# Side-chain swaps in a nanobody against ribosomal protein uS17

The target is small ribosomal subunit protein uS17: MNKNEKMVRSLMGTVVSNKMNDTVVVRVERRVKHPKYGKFIKRSTKIHAHDKGNEGQIGDIVTIRECRPISKTKSWTLVKINERAEKVE

The starting nanobody, numbered sequentially rather than by an antibody scheme: EVQLVESGGGVVQPGGSLRLSCAASGFTSSIVTNYWYRQAAGIERELIASITSSGTIYYVKSVKGRFTISRDNSENTMYLQMNSLRAEDTGLYYCADLTETPGPDYFYAHWGQGTLVTVSS

In silico complex, binder last:
Amino acid sequence: MNKNEKMVRSLMGTVVSNKMNDTVVVRVERRVKHPKYGKFIKRSTKIHAHDKGNEGQIGDIVTIRECRPISKTKSWTLVKINERAEKVE
Amino acid sequence: EVQLVESGGGVVQPGGSLRLSCAASGFTSSIVTNYWYRQAAGIERELIASITSSGTIYYVKSVKGRFTISRDNSENTMYLQMNSLRAEDTGLYYCADLTETPGPDYFYAHWGQGTLVTVSS
């Protein structure tokens, strides 16, 4: 690990799924070194975040924060909806 | 070696403006999502804004309409224009980009040293 690298405890991303009970799936981007070629490339990662009451909607821009593991796939929780997706009704 | 260097902080009066810069070095290619965080004394770092690899921009409510993020990919530099500054904006401002992680439950970022913004009446 590089000396300038530190853990991230909050992230911002886009809700891409809210089909699960009390859970949103949030997409974030990160820079990784390509395993074969060694260049830095972009990767998207999906994070399962706790969302009691399913407040998040697909397309919402949200802030998520690290929390104690709730389940195997949930170590993050939704803390803020920064921007609502445009509704079509 | 990836390095991020923040600059442009200073002391301003409420209602004033500052422009922060985040210069990146050690990359030969691609830009990913970059983040601005800030940290007031005694408080955890707060994520305030981001700009994605495609240039899509997001803000938290407390700064939306007052802060503007932009990026000059030719110079690997991200900017944060801060207008209508308030006392609660006082803090150390950091830029960051997410990097490789040792496992799926953890996220790491390259961080700069931070640049201090003081808004005092």

All structures and binding outcomes here are computed, not measured in the lab.

1. Looking at Ser30Thr + Tyr108Ser + Ala109Tyr, the predicted binding verdict is strongly unfavorable. Originally, the binder's CDR1 Ser30 hydrogen-bonds to target Arg31 and Phe40. In CDR3, Tyr108 rests against target Met1, Glu5, Lys6 and Met7, while Ala109 pairs backbones with that lysine. The variant cannot be placed reliably, and the start remains the working design.

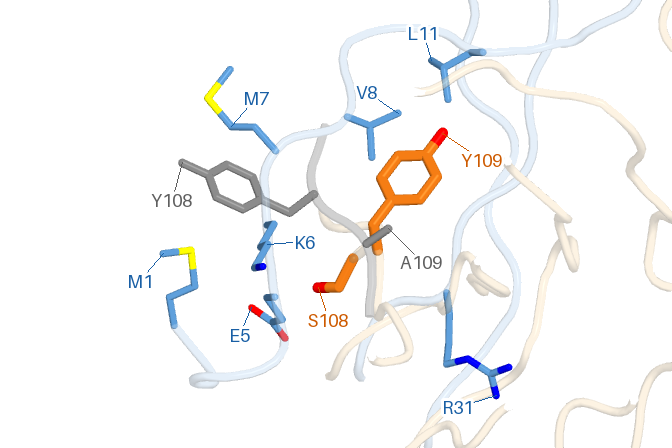
Ala109Tyr + Tyr108Ser on the earlier pose near target Lys6 and Met7, with old side chains gray, new ones orange and target residues blue. Dashes in these pictures mark polar contacts in a single prediction; a bond that most other predictions lack is treated as absent in the text.

2. Consider Thr99Glu + Glu100Asp + His110Asp. Predicted affinity is raised, and this becomes the working design. CDR3 positions 99 and 110 trade contacts with target Glu5 for salt bridges to target Lys6, and Asp110 also reaches target Arg31. Asp100 adds a bridge to target Arg30. Acids plausibly suit this basic patch, though no single swap can take the credit.

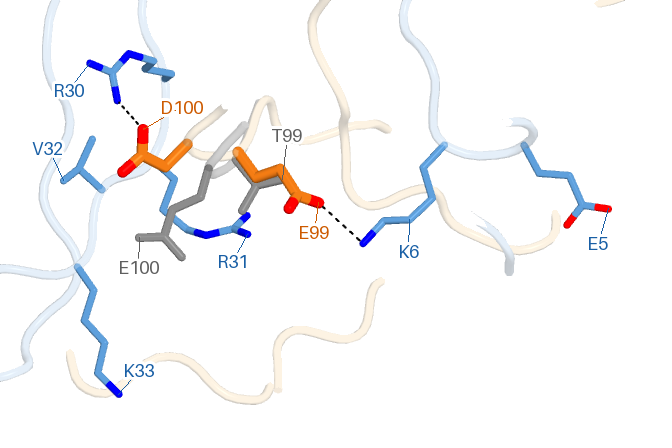
Glu100Asp + Thr99Glu with target Glu5, Lys6, Arg30 and Arg31.

3. The Asn34Tyr variant is expected to associate less readily than the working design. CDR1 Asn34 hydrogen-bonds to target Lys42, whereas tyrosine finds no lasting partner, and binder Val2 and Phe27 lose their packing on target Phe40 and Arg31. The larger ring may shift the loop, so asparagine stays.

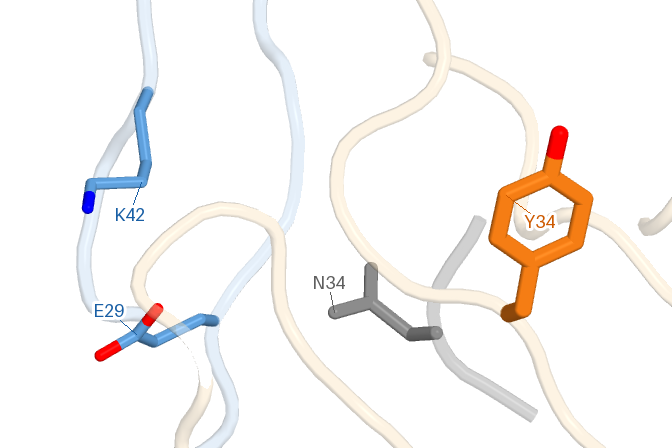
Asn34Tyr with target Glu29 and Lys42.

4. The modelled outcome for Asp97Thr + Asp100Glu + Asp110His, against the working design, is a large loss. These CDR3 swaps remove the acids through which position 97 pairs with target Arg31 and Lys42, and position 110 with target Lys6 and Arg31. No dependable complex emerges, but lost charge pairing is a reasonable suspect.

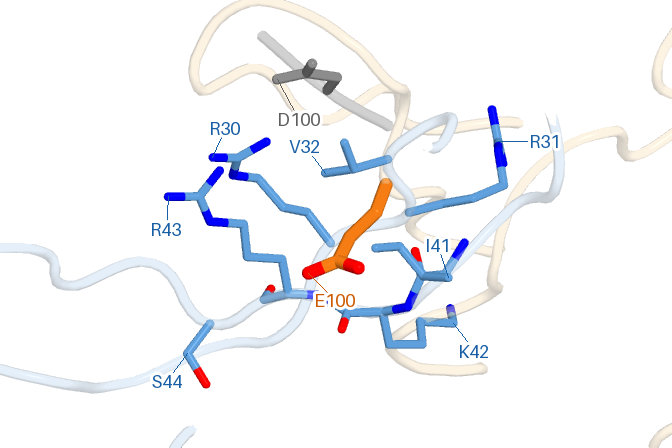
Asp100Glu overlaid on the earlier pose, near target Arg30, Arg31 and Val32.

5. All told, the Thr28Gln + Asp97Phe + Glu99Asp variant is predicted to bind far more weakly. CDR1 Thr28 only grazes the target, but phenylalanine cannot replace Asp97's salt bridges, and a shorter acid at 99 may struggle to reach target Lys6. The variant's placement is too uncertain to check either idea.

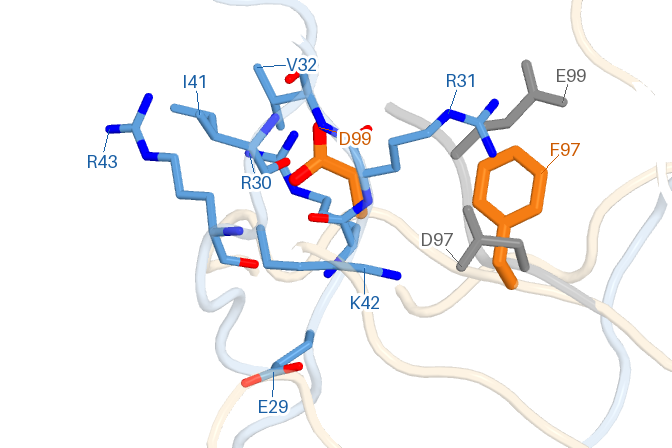
Glu99Asp + Asp97Phe overlaid on the earlier pose, near target Arg31 and Lys42.

6. On the matter of Ile57Ala + Asp100Glu + Tyr108Leu, computed binding improves, and all three carry forward. Leu108 covers target Lys3, Lys6 and Met7 as tyrosine did, suggesting that a ring is unnecessary. Glu100 gives up the bridge to target Arg30 but keeps its backbone pairing, and CDR2 Ala57 just brushes target Glu83. Elsewhere, binder Glu99 gains a bridge to target Arg31 and Phe107 gains packing on target Val28, so the benefit may be indirect.

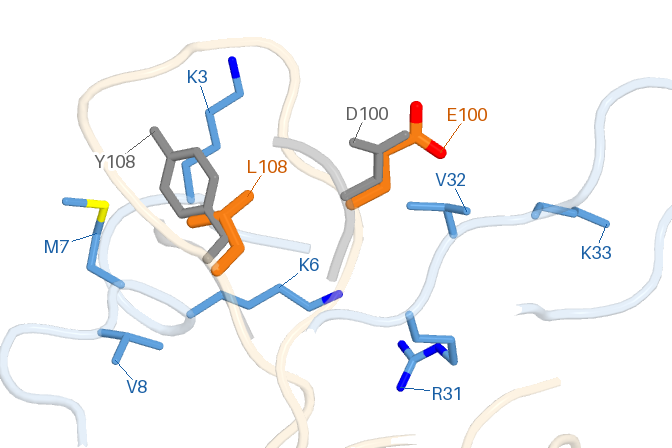
Tyr108Leu + Asp100Glu with target Lys3, Lys6, Met7 and Arg31.

7. Looking at Leu98Gly + Asp105Leu + Leu108Glu, the computed verdict is heavily unfavorable, with no trustworthy bound structure. In CDR3, glycine removes a side chain lying against target Val8, Leu11, Val28 and Arg30, and glutamate brings charge beside target Met7. Binder Asp105 is peripheral, so lost nonpolar packing seems the likelier cause.

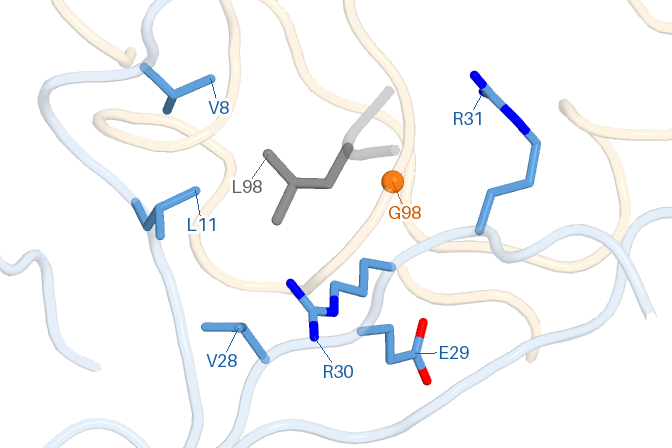
Leu98Gly overlaid on the earlier pose, near target Val8, Leu11 and Val28.

8. Consider Tyr35Trp. Relative to the working design, predicted affinity is lowered. CDR1 Tyr35 lies against target Leu11 and Met12 and hydrogen-bonds to the latter's backbone. Tryptophan keeps the packing and adds target Val28, but loses the bond. The hydroxyl appears to be worth more than the extra surface.

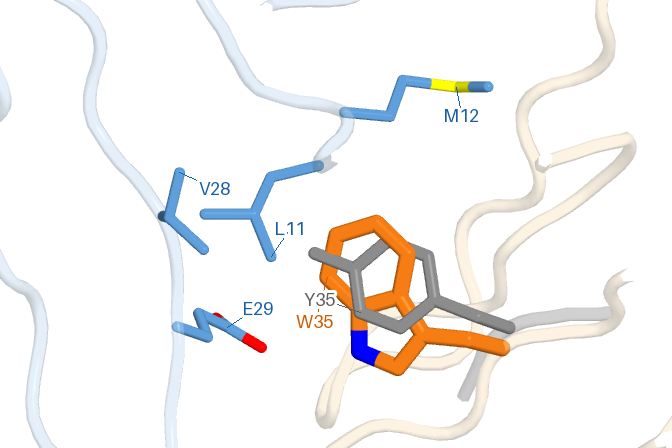
Tyr35Trp with target Leu11, Met12 and Val28.

9. The Tyr59Val variant is modelled as associating less readily. Either side chain at this CDR2 position only skims target Met12 and Asn82. Framework Trp111 loses its packing on target Val8, but the local contacts do not explain the decline.

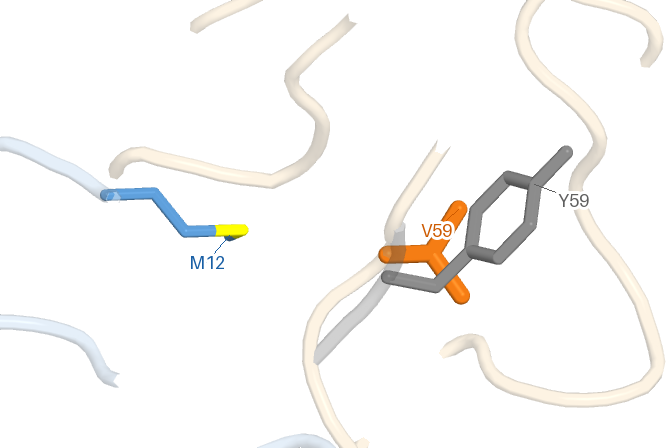
Tyr59Val with target Met12.

10. The predicted outcome for Gly26Pro + Phe107Tyr + Asp110Pro is a steep loss, leaving the binding mode uncertain. CDR3 Phe107 nestles among target Val8, Leu11, Val28, Arg30, Thr45, Ile47 and Trp76, a largely nonpolar pocket where a hydroxyl may be costly to bury. Pro110 also removes the acid facing target Lys6 and Arg31, and either proline could strain its loop.

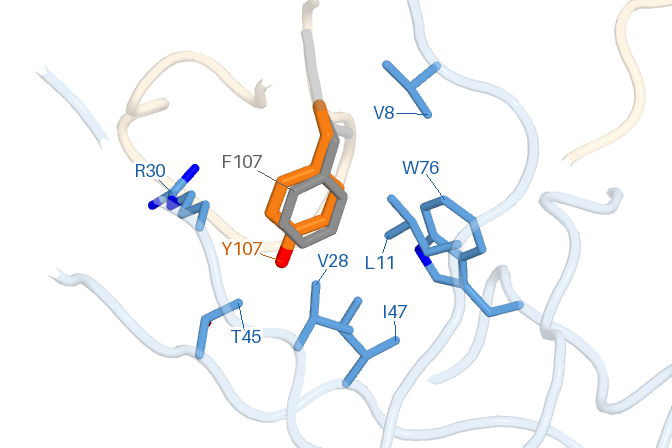
Phe107Tyr with target Val8, Leu11, Val28, Ile47 and Trp76.

11. All told, Asp97Thr + Glu99Ser + Ala109Glu is expected to bind much more weakly. Binder Asp97 makes little contact at this stage, but Glu99 bridges to target Lys6 and Arg31, which serine cannot do. A new acid at 109 apparently fails to compensate, although there is no reliable structure to show why.

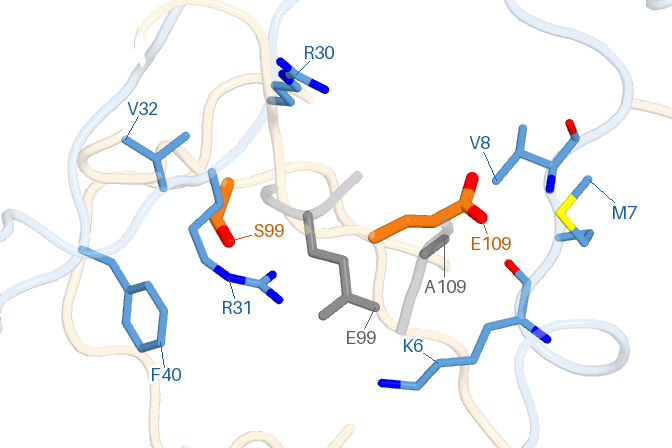
Ala109Glu + Glu99Ser overlaid on the earlier pose, near target Lys6 and Arg31.

12. On the matter of Leu98Trp + Tyr106Phe + Phe107Asp, modelled binding suffers badly, and no convincing arrangement is found. Binder position 106, beside target Met7, loses only a hydroxyl. More suspect are the charge replacing Phe107 in its nonpolar pocket and the bulky tryptophan, which may crowd target Val8, Leu11 and Val28.

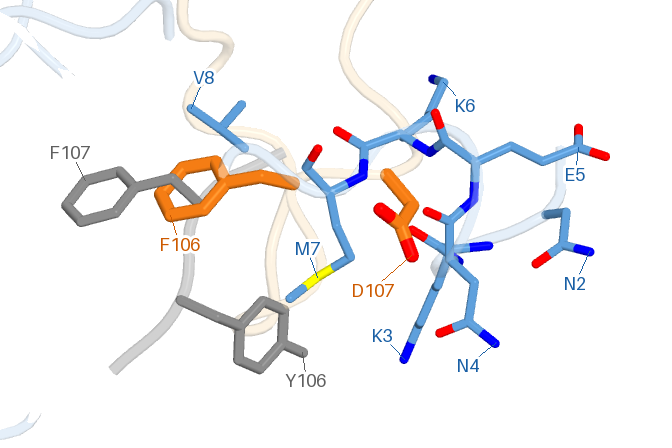
Phe107Asp + Tyr106Phe overlaid on the earlier pose, near target Lys6, Met7 and Val8.

13. Looking at Ser29Leu, the predicted verdict is favorable, and the swap joins the working design. Neither residue at this CDR1 position holds a steady target contact. Elsewhere, binder Val2, Leu98 and Gly103 gain contacts with target Arg31, Glu29 and Arg30, respectively, while Ser53 loses its bonds to target Glu29 and Glu99 its bridge to target Arg31. The loops may settle differently, but the contacts offer no direct explanation.

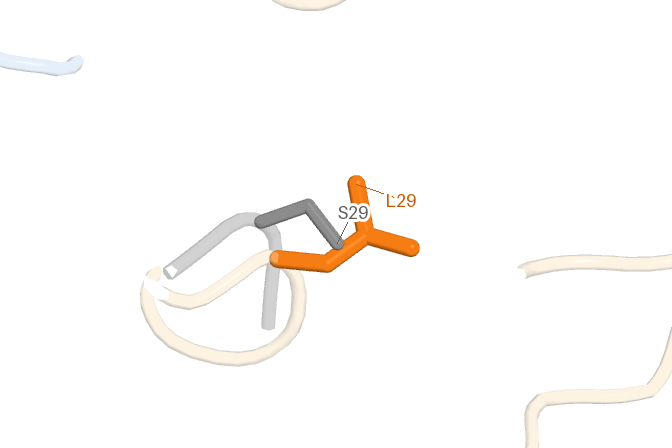
Ser29Leu, with no target residue close enough to draw.

14. Consider Leu98Phe + Glu99Lys + Phe107Leu. Computed affinity is sharply lowered. Phe98 retains most of leucine's contacts, and Lys99 switches its salt bridge from target Lys6 to Glu5. Leu107 keeps its backbone bond but touches only target Val8 and Arg30. An underfilled pocket probably hurts, as may positive charge beside target Arg31.

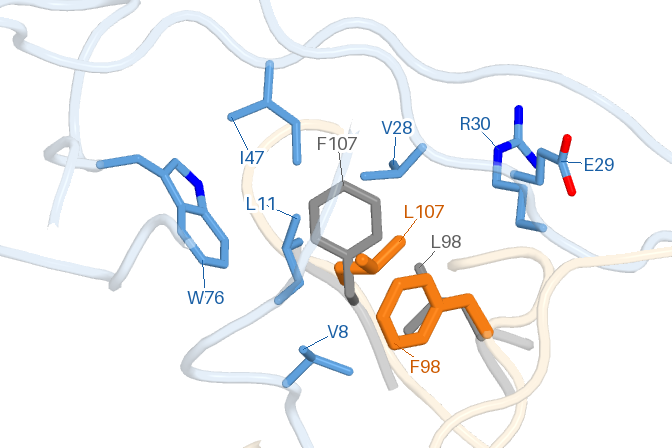
Phe107Leu + Leu98Phe with target Val8, Leu11, Arg30 and Trp76.

15. The Glu100Asp variant is predicted to associate about as readily as the working design, which keeps glutamate. Both acids pair backbones with target Arg31 and lean on target Val32, while only glutamate bonds to the backbone of target Lys33. The shared contacts seem to matter more than side-chain length.

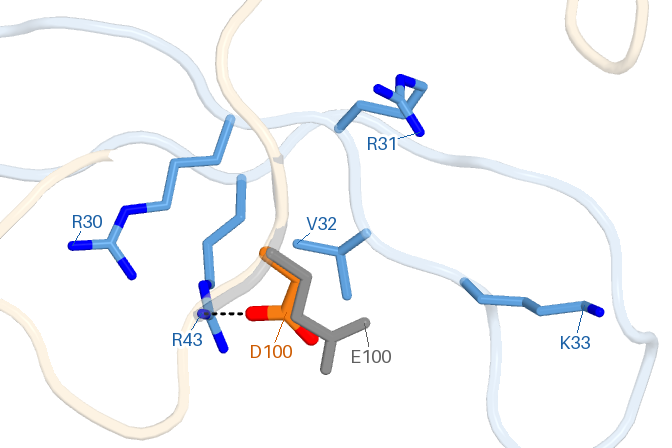
Glu100Asp with target Arg31, Val32 and Lys33.

16. The computed outcome for Val32Ala + Leu98Val + Phe107Leu is a loss. CDR1 Ala32 exchanges target Lys42 for Arg30 and Arg31. Val98 no longer reaches target Val28, Glu29 or Arg30, and Leu107 packs against only target Arg30 and Trp76. Both CDR3 backbone bonds survive, which points toward the smaller side chains leaving the nonpolar patch poorly covered.

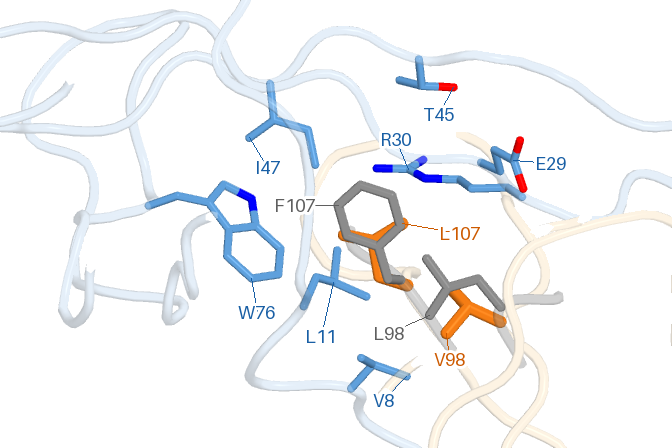
Phe107Leu + Leu98Val with target Val8, Leu11, Arg30 and Trp76.

17. All told, Asp97Thr + Thr101Ser + Ala109Glu is predicted to bind far more weakly. In CDR3, Thr97 reduces a salt bridge with target Arg31 to a hydrogen bond, and Ser101 lets go of target Arg30. Glu109 bridges to target Arg31 but forfeits the backbone pairing with target Lys6, and Glu99 loses that lysine too. Relocating an acid apparently cannot make up for the disrupted network.

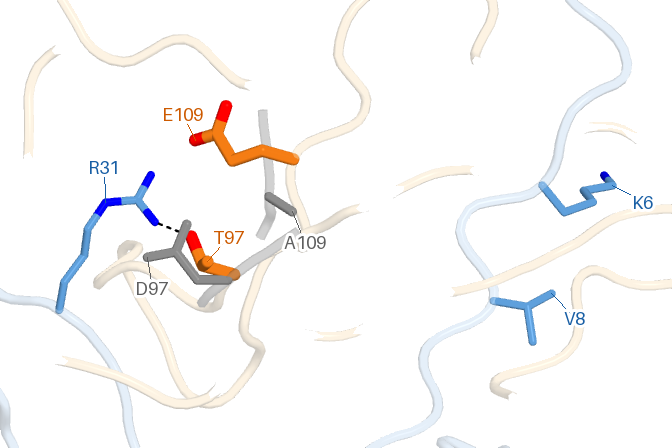
Ala109Glu + Asp97Thr with target Lys6, Val8 and Arg31.

The best design overall comes from trial 13 and is predicted to bind far better than the start. It carries Ser29Leu + Ile57Ala + Thr99Glu + Tyr108Leu + His110Asp.

Its sequence is: EVQLVESGGGVVQPGGSLRLSCAASGFTLSIVTNYWYRQAAGIERELIASITSSGTAYYVKSVKGRFTISRDNSENTMYLQMNSLRAEDTGLYYCADLEETPGPDYFLADWGQGTLVTVSS

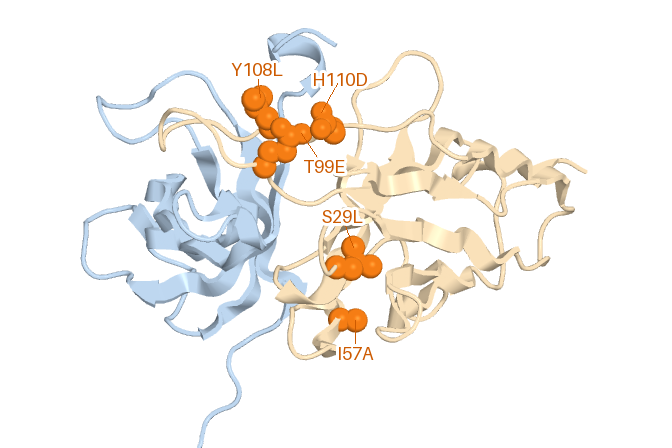
The final complex, with the target pale blue, the binder pale orange and side chains that differ from the start as orange spheres.

Against this target, the predictions favor a CDR3 that combines nonpolar bulk with acids. Binder Leu98 and Phe107 cover the patch around target Val8, Leu11 and Val28, while Asp97, Glu99 and Asp110 meet target Arg31 and Lys6. Binder positions 98, 100, 107 and 109 add backbone pairing. Either acid serves at 100, and leucine suffices at 108. In CDR1, the predictions prefer a hydrogen-bonding Tyr35 and a compact Asn34, and they also favor Leu29 and CDR2 Tyr59 for unclear reasons.

They disfavor variants that shrink Leu98 or Phe107, make 107 polar, remove the acids or enlarge Ala109. Those warnings come from combined swaps, so each position's share remains an inference.